Side-chain swaps in an antibody Fv modelled against a GatB/YqeY domain-containing protein

The starting design is an antibody Fv that sits on a mostly helical surface of its target, a GatB/YqeY domain-containing protein from the Microgenomates group.

Target sequence: MLSADRIKAEMVAAMKSGDALKVSVLRMLISALGYKQIDVQRDLTDEDVTVVVQNEAKKRREAIESFAKAGRTESVAKEKRELEILQAYLPK

Starting design: VH: QVQLLESGGKLVKPGGSLRLSCAASGFILLVDEMIWIRQAPGKGLEWISYILPMVDETIYADSLMGRFTISRDNAKNSLYLQMNSLRTEDTAVYYCARLGNGRDSSGGSETPRFHWGQGTLVTVSS VL: DIVMTQSPLSLPVTPGEPASISCRSSQSLANNGGGNFLEWYLQKPGQSPQLLIYLDSNRASGVPDRFSGSGSGTDFTLKISRVEAEDAGVYYCMQRVGAHITFGGGTKVEIK

In silico complex, binder last:
């Protein structure tokens, strides 16, 4: 089960271990969770967290498709690396 | 539009305490990483501390050794720096800064986006 | 902490000429296939610092294309292809790889 507390703890651990790419992605994800929590005005459930992660992953997939059509190969590579990090938090 | 306004800087004697404030507008301070950075007169930039989005986890520069505390008040959308046991070498302009989440509404690139306040001057002198 | 060393400390430049600023880190700033977590800032006289370059080579929004960054691992360079009068100020490199943020000592660009 995915939880907001786990994602926050993993961001802190990534900062301490110097995993800068993971920190960058998780910082963005935690901000998205923050906006979701403000919108619903209650604590997030594990299901809410899963939906937010899925939406962030979907944004990367859509960006990959768009950048590929525009021939922007470095942007595609960056979006793919971010997508891989997000996918680690999704159920199989 | 994003704005950050620091206040509270003044003349303080060594050993004293002072709390700096940073009022934020144009964004929700809780959802972004917030940072304090200082610059002594004629010197370079020195990071002091940051507070992570959505958690109370705080990170400090080693040189401060527990004398400074970063905090935020979500109801006031404000960031604070509590400074204790002040020394003359703490004399500096203190900036608050915001690191945005990096994903803009266009959905494309992640871009770290520091927004800096104008700074507030703290002078520690007898 | 990761030590950031800039050179030169002062760089007088004739308008229209190129400028190059070096930054070296005591540890690699590479992030597993995502580039280097190094940023460049410009502080103009009397102003707050402003972001120029992130991830060692990406220009921030609104930054002219005469600014370019490059580098690998521990050695980074900021280039200005044609210096203009408004480019005067102090340039800083900064790293955000570890938990602690550190800045270079600064390079003062002066217009002759």
């Amino acid at each position: 089960m995915l939880s907001a507390d786990r994602i926050k703890a993993e961001m802190v651990a990534a900062m301490k271990s110097g995993d800068a790419l993971k920190v960058s992605v998780l910082r963005m994800l935690i901000s998205a969770l923050g906006y979701k929590q403000i919108d619903v005005q209650r604590d997030l459930t594990d299901e809410d967290v899963t939906v937010v992660v899925q939406n962030e992953a979907k944004k990367r997939r859509e960006a990959i498709e768009s950048f590929a059509k525009a021939g922007r190969t470095e942007s595609v590579a960056k979006e793919k690396r971010e997508l891989e990090i997000l996918q680690a938090y999704l159920p199989k | 539009q994003v704005q950050l306004l620091e206040s509270g800087g003044k003349l303080v004697k060594p050993g004293g305490s002072l709390r700096l404030s940073c009022a934020a507008s144009g964004f929700i301070l809780l959802v972004d990483e917030m940072i304090w950075i200082r610059q002594a007169p004629g010197k370079g930039l020195e990071w002091i501390s940051y507070i992570l989005p959505m958690v109370d986890e705080t990170i400090y520069a080693d040189s401060l050794m527990g004398r400074f505390t970063i905090s935020r008040d979500n109801a006031k959308n404000s960031l604070y720096l509590q400074m204790n046991s002040l020394r003359t070498e703490d004399t500096a302009v203190y900036y608050c800064a915001r690191l945005g989440n990096g994903r803009d509404s266009s959905g494309g690139s992640e871009t770290p986006r520091f927004h800096w306040g104008q700074g507030t001057l703290v002078t520690v002198s007898s | 902490d990761i030590v950031m060393t800039q050179s030169p400390l002062s760089l007088p430049v004739t308008p229209g000429e190129p400028a190059s600023i070096s930054c070296r880190s005591s540890q690699s700033l590479a992030n597993n296939g995502g580039g280097n977590f190094l940023e460049w800032y410009l502080q103009k006289p009397g102003q707050s610092p402003q972001l120029l370059i992130y991830l060692d080579s990406n220009r921030a929004s609104g930054v002219p294309d005469r600014f370019s960054g490059s580098g690998s691992g521990t050695d980074f360079t900021l280039k200005i292809s044609r210096v203009e009068a408004e480019d005067a100020g102090v340039y800083y490199c900064m790293q955000r790889v570890g938990a602690h943020i550190t800045f270079g000592g600064g390079t003062k660009v002066e217009i002759k």

Numbering is sequential along each chain, and residues without a VH or VL label belong to the target. CDR-H1 lies against S31, G34, Y35 and I38, while CDR-H2 covers K8, M11, V12, M15 and I30. CDR-H3 reaches from R27 and M28 toward R60 and E79, and CDR-L1 rests on A20, L21 and S24. All structures and binding effects described here are computed, not measured.

The first candidate is VH R103M + VL V97I. VH R103 forms a salt bridge with target E79 but lies against the like-charged R60, and VL V97 grazes G18 and A20. Predicted binding is essentially unchanged, so the starting design stays. The methionine only brushes K59, and the isoleucine packs on A20. Losing an attraction and a repulsion together may roughly cancel out.

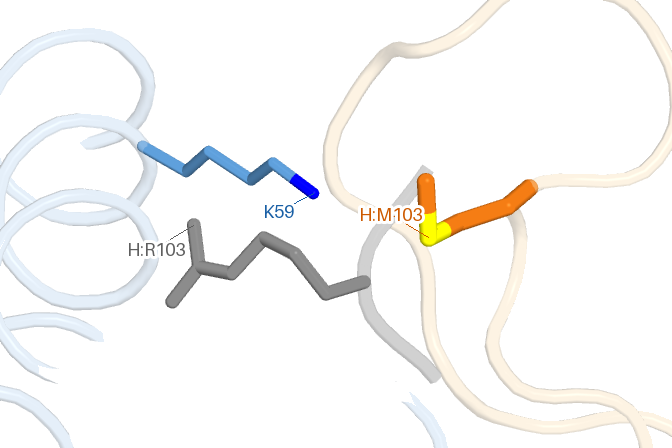
VH R103M near target K59, with the old binder laid onto the new pose; in close-ups the old side chain is gray, the new one orange and target residues blue. Only one of the repeated predictions is pictured each time, with dashes for its possible hydrogen bonds; the text counts only contacts that most of the models share.

VH L52G + VH N101H replaces a leucine resting on target M11 and M15 and an asparagine resting on M28. The pair is predicted to weaken binding and is dropped. No reliable pose emerges. Glycine plausibly leaves the methionines uncovered, though the bulkier histidine could also be responsible.

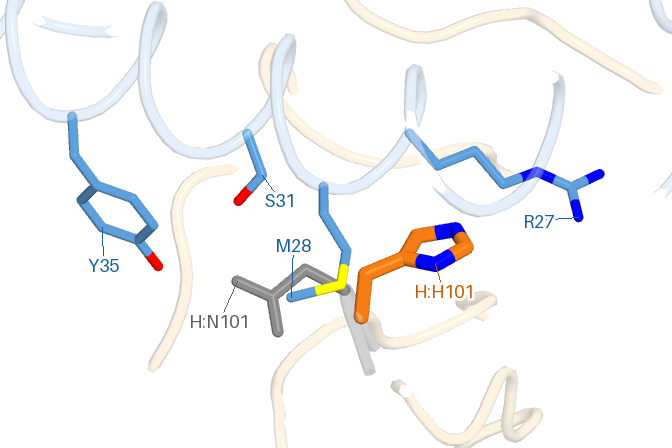
VH N101H with target R27, M28, S31 and Y35.

In VH D32G + VH R103K, the aspartate being replaced grazes target S31, and the arginine again lies between R60 and E79. Modelled binding stays about level, and neither swap is kept. The pose shifts, and the glycine makes no lasting contact. The lysine packs on M28 and pairs with E79 and E82, but sits near R60 and K78, so attraction and repulsion probably still offset each other.

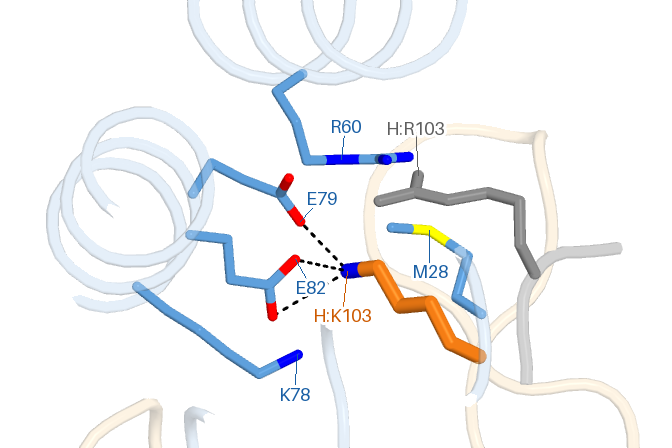
VH R103K with target M28, R60, K78, E79 and E82.

VH I28Q + VH D32N changes an isoleucine lying on target Y35 and I38, along with the same aspartate beside S31. The prediction hardly moves, and the starting design stands. The glutamine keeps I38 but loses Y35, which the asparagine brushes. This edge of the interface appears to accept a polar side chain.

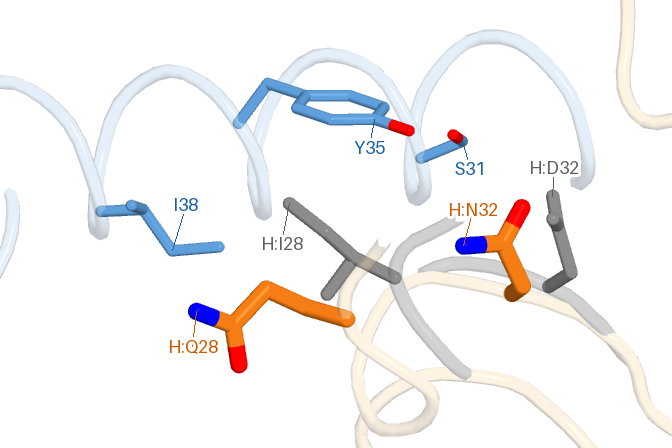
VH I28Q and VH D32N with target S31, Y35 and I38.

Next is VH Y50F + VH G108A. The tyrosine packs on target M15, and the glycine skims A63, F67 and E79. No real change in binding is predicted, and the pair is set aside. Phenylalanine still packs on M15, suggesting that the ring matters more than the hydroxyl, while the alanine finds no stable contact.

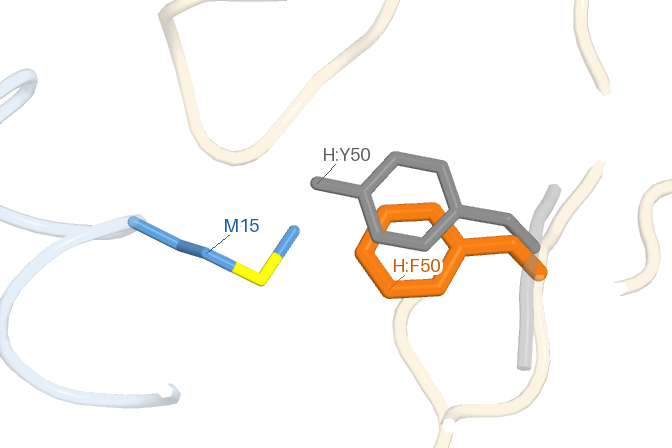
VH Y50F with target M15.

VH L52E + VL G34F alters the leucine over target M11 and M15 and a glycine that just reaches R81. This candidate is predicted to weaken binding and is not kept. It yields no dependable pose. Burying a carboxylate against methionines is likely costly, but a large ring in place of glycine could also disturb CDR-L1.

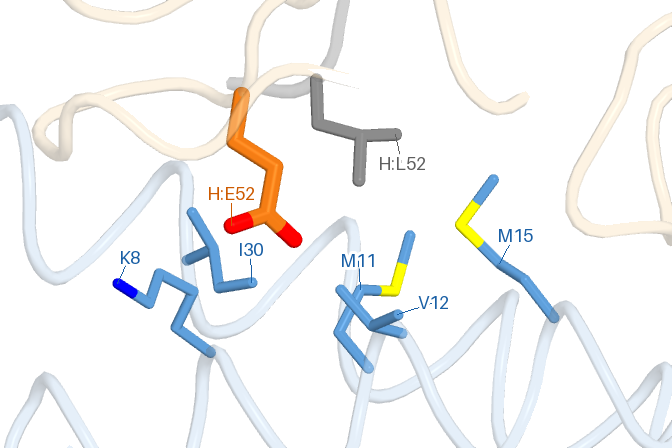
VH L52E with target K8, M11, V12, M15 and I30.

VH V31E + VH R103K revisits the arginine near target E79 and replaces a valine that packs on G34 and Y35 and hydrogen-bonds to S31 through its backbone. Weaker binding is predicted, so the starting design remains. The complex has no trustworthy pose. Since the lysine was tolerated earlier, suspicion falls on the glutamate, which may be too long and charged to lie against the helix at G34.

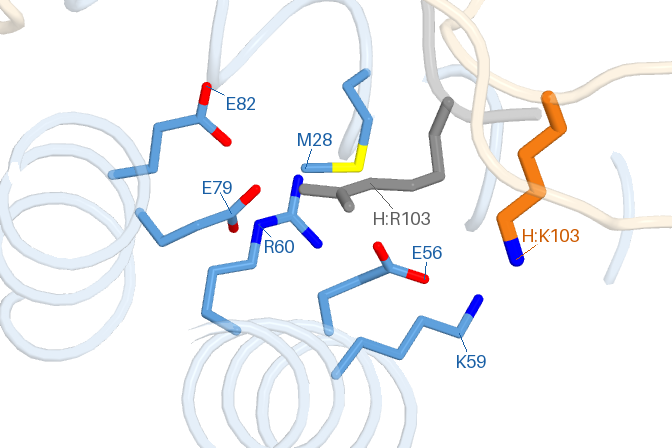
VH R103K laid onto the earlier design's pose, with target M28, E56, K59, R60, E79 and E82.

VL G98K + VL I101Y changes two CDR-L3 residues with no persistent target contact. The pair is predicted to strengthen binding and becomes the best design so far. The lysine lies along K16, S17 and G18, and the tyrosine lightly meets M15, V23 and R27. VL V97 also settles on G18, and VH M54 on Q37. The longer side chains seem to reach unused surface, though their shares cannot be separated.

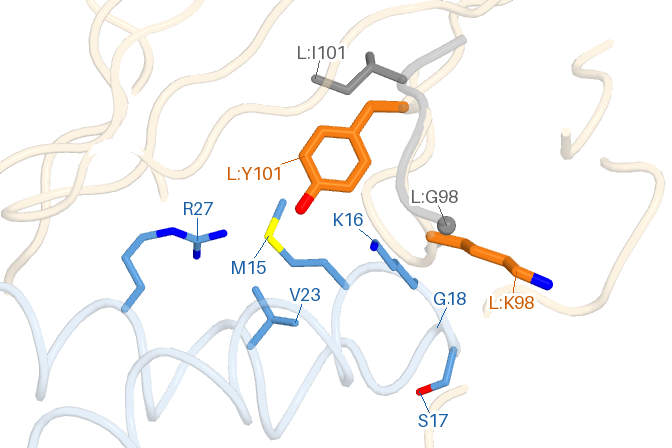
VL G98K and VL I101Y with target M15, K16, S17, G18, V23 and R27.

VH R103F + VL R96S removes two arginines. The VH one now pairs with target E79 and E82 beside R60, and the VL one sits near the like-charged R27. The swaps are predicted to weaken binding and are discarded. The phenylalanine holds no contact, and the serine grazes A20. Lost salt bridges may contribute, but methionine was tolerated at VH 103, so a poorly fitting ring or the loss of VL R96 may matter as much.

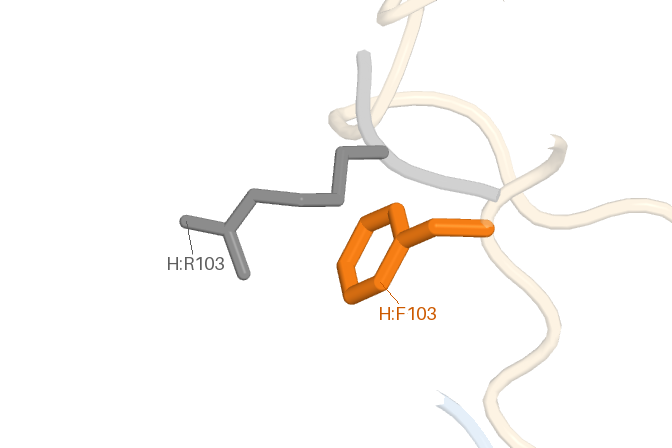
VH R103F, with the old binder laid onto the new pose and no target residue close enough to draw.

VH G107T + VH P112L acts within CDR-H3, where the glycine skims target K59 and A63 and the proline has no regular contact. Stronger binding is predicted, making this the best design so far. The threonine merely brushes F67, and the leucine has no steady partner. The contacts do not explain the gain, which may come from altered loop shape.

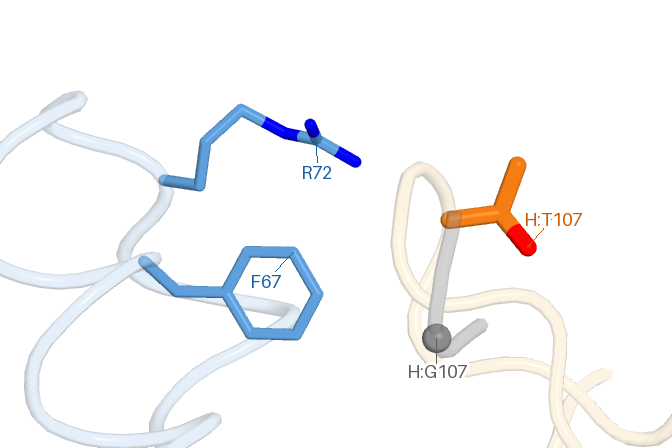
VH G107T with target F67 and R72, the old binder laid onto the new pose.

In VL N32S + VL V97F, the outgoing asparagine hydrogen-bonds to target D19 and, through its backbone, to R81, while the valine packs on G18. Binding is predicted to weaken, and neither swap is adopted. The serine only grazes D19, L21 and R81. The phenylalanine covers G18 and A20, while VL K98 loses G18. The missing hydrogen bonds are a plausible cause.

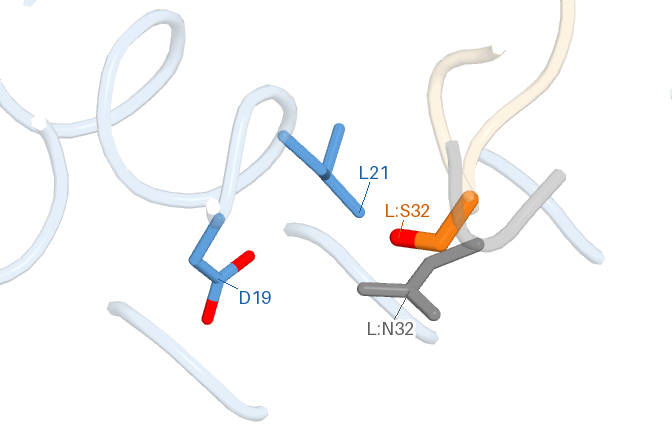
VL N32S with target D19 and L21.

VH L52V + VL Y101I shortens the leucine on target M11 and M15 and reverts the tyrosine, which now hydrogen-bonds to R27. This too is predicted to weaken binding and is dropped. The valine scarcely reaches M11, V12 and M15, and the isoleucine has no lasting contact. Either loss could account for the result.

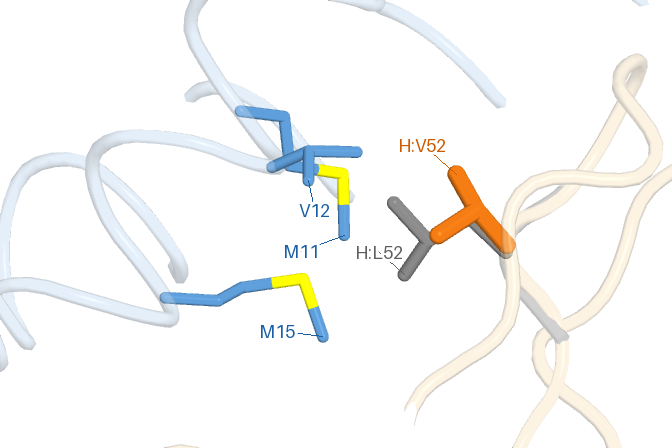
VH L52V with target M11, V12 and M15.

VH E33H + VH S105P replaces a glutamate that forms a salt bridge with target R27 and a serine with no stable contact. The candidate is predicted to strengthen binding and takes over as the best design so far. The histidine packs on M11, R27 and I30 and hydrogen-bonds to S31 and the R27 backbone, while the proline brushes F67. Nearby, VH Y50 gains M11, VH L52 trades M15 for K8, and VH M54 loses I30 and its hydrogen bond to K8. A polar ring may suit this partly nonpolar site better than a carboxylate, although the proline could also help by stiffening CDR-H3.

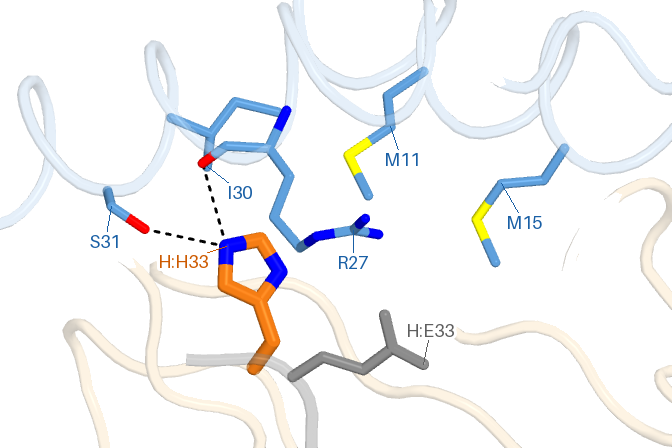
VH E33H with target M11, M15, R27, I30 and S31.

VH I28P + VL V97F changes residues that now pack on target I38 and G18, respectively. Predicted binding strengthens, and this becomes the best design so far. Both new residues keep those partners. Elsewhere, VH N101 hydrogen-bonds to the R27 backbone, VH L112 replaces VH L99 against R27, VL F37 gains L21, and VL K98 loses S17. The benefit may therefore be an indirect resettling of the loops. It also suggests that the serine was the liability in VL N32S + VL V97F.

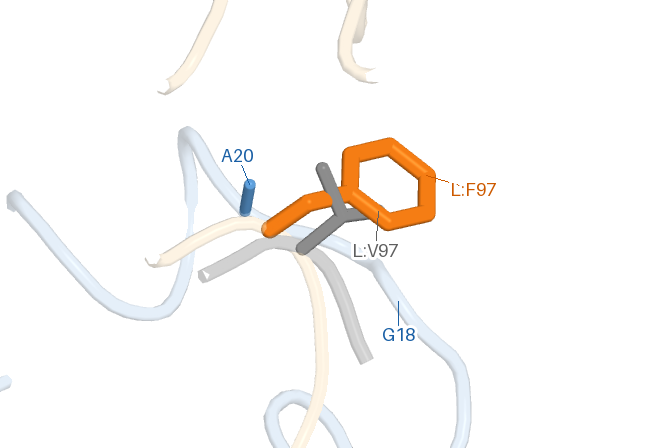
VL V97F with target G18 and A20.

VL F37L + VL F97V shrinks two aromatic residues, one on target A20 and L21 and the other on G18. The pair is predicted to weaken binding greatly and is rejected. The leucine keeps only A20, and the valine scarcely meets G18. VL N31 also loses D19, and both VH N101 and VH E110 lose contacts with R27. The rings may together brace the wider interface.

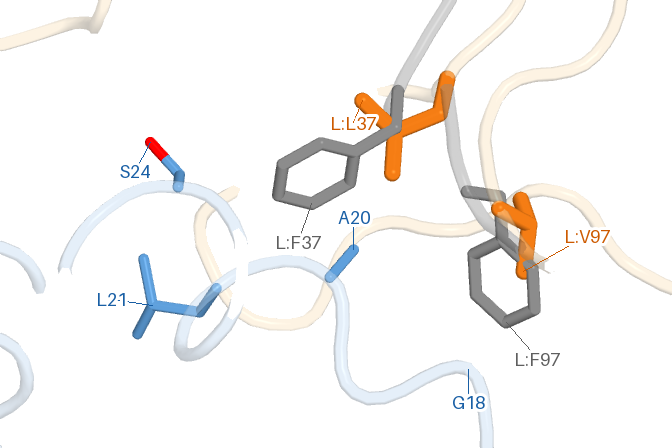
VL F37L and VL F97V with target G18, A20, L21 and S24.

VH I59T + VL N32H replaces an isoleucine on target M15 and the asparagine that now packs on L21 and keeps its backbone hydrogen bond to R81. A large drop in binding is predicted, so the best design so far stands. The threonine loses M15, and the histidine only grazes R81. VH V31 shifts from I38 to Y35, VH H33 loses I30, and VH Y50 loses M11. Loosening two separate sites probably unsettles the whole fit.

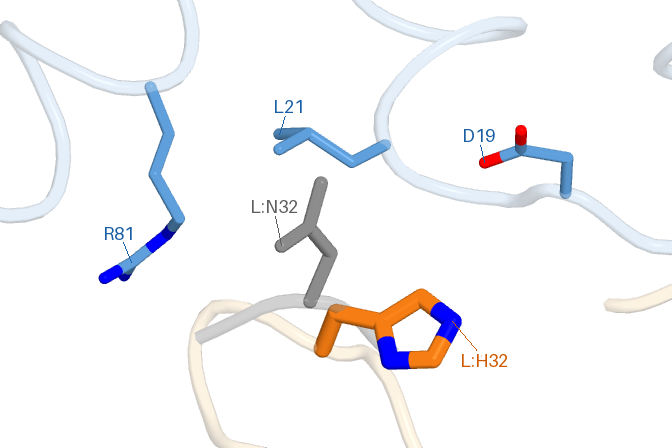
VL N32H with target D19, L21 and R81.

The best design overall carries VH I28P + E33H + S105P + G107T + P112L and VL V97F + G98K + I101Y. It is predicted to bind far more strongly than the starting design, with a confidently modelled interface.

Final design: VH: QVQLLESGGKLVKPGGSLRLSCAASGFPLLVDHMIWIRQAPGKGLEWISYILPMVDETIYADSLMGRFTISRDNAKNSLYLQMNSLRTEDTAVYYCARLGNGRDPSTGSETLRFHWGQGTLVTVSS VL: DIVMTQSPLSLPVTPGEPASISCRSSQSLANNGGGNFLEWYLQKPGQSPQLLIYLDSNRASGVPDRFSGSGSGTDFTLKISRVEAEDAGVYYCMQRFKAHYTFGGGTKVEIK

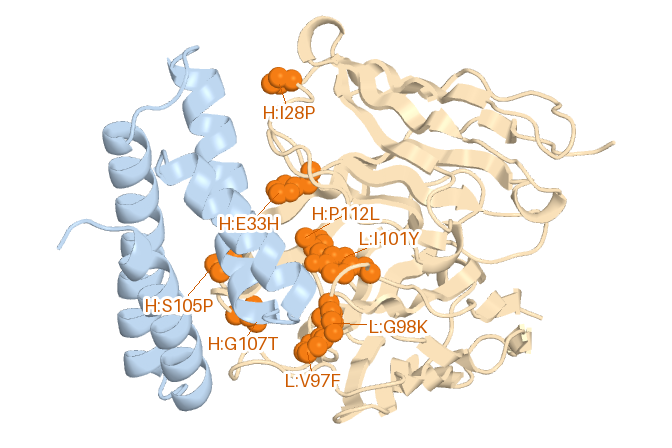
The whole final complex, with the target pale blue, the binder pale orange and side chains that differ from the start as orange spheres.

Because every candidate pairs two swaps, preferences at single positions remain inferences. The predictions favor nonpolar cover over target M11, V12 and M15, supplied by an aromatic ring at VH 50, leucine at VH 52 and isoleucine at VH 59. They favor a small nonpolar residue at VH 31 against G34, and histidine at VH 33 against R27 and I30. Target R27 takes both packing and polar partners, including a salt bridge from VH E110 and hydrogen bonds from VH N101 and VL Y101. Along K16 to L21, the preferred set is phenylalanine at VL 37 and VL 97, a long side chain at VL 98 and asparagine at VL 32. VH 28 and VH 32 appear more forgiving, and VH 103 accepts arginine, lysine or methionine. The predictions argue against shrinking the residues that cover the methionines or G18 to L21, placing glutamate at VH 31 or VH 52, replacing VL N32 with serine or histidine, and removing the VH 103 and VL 96 arginines together.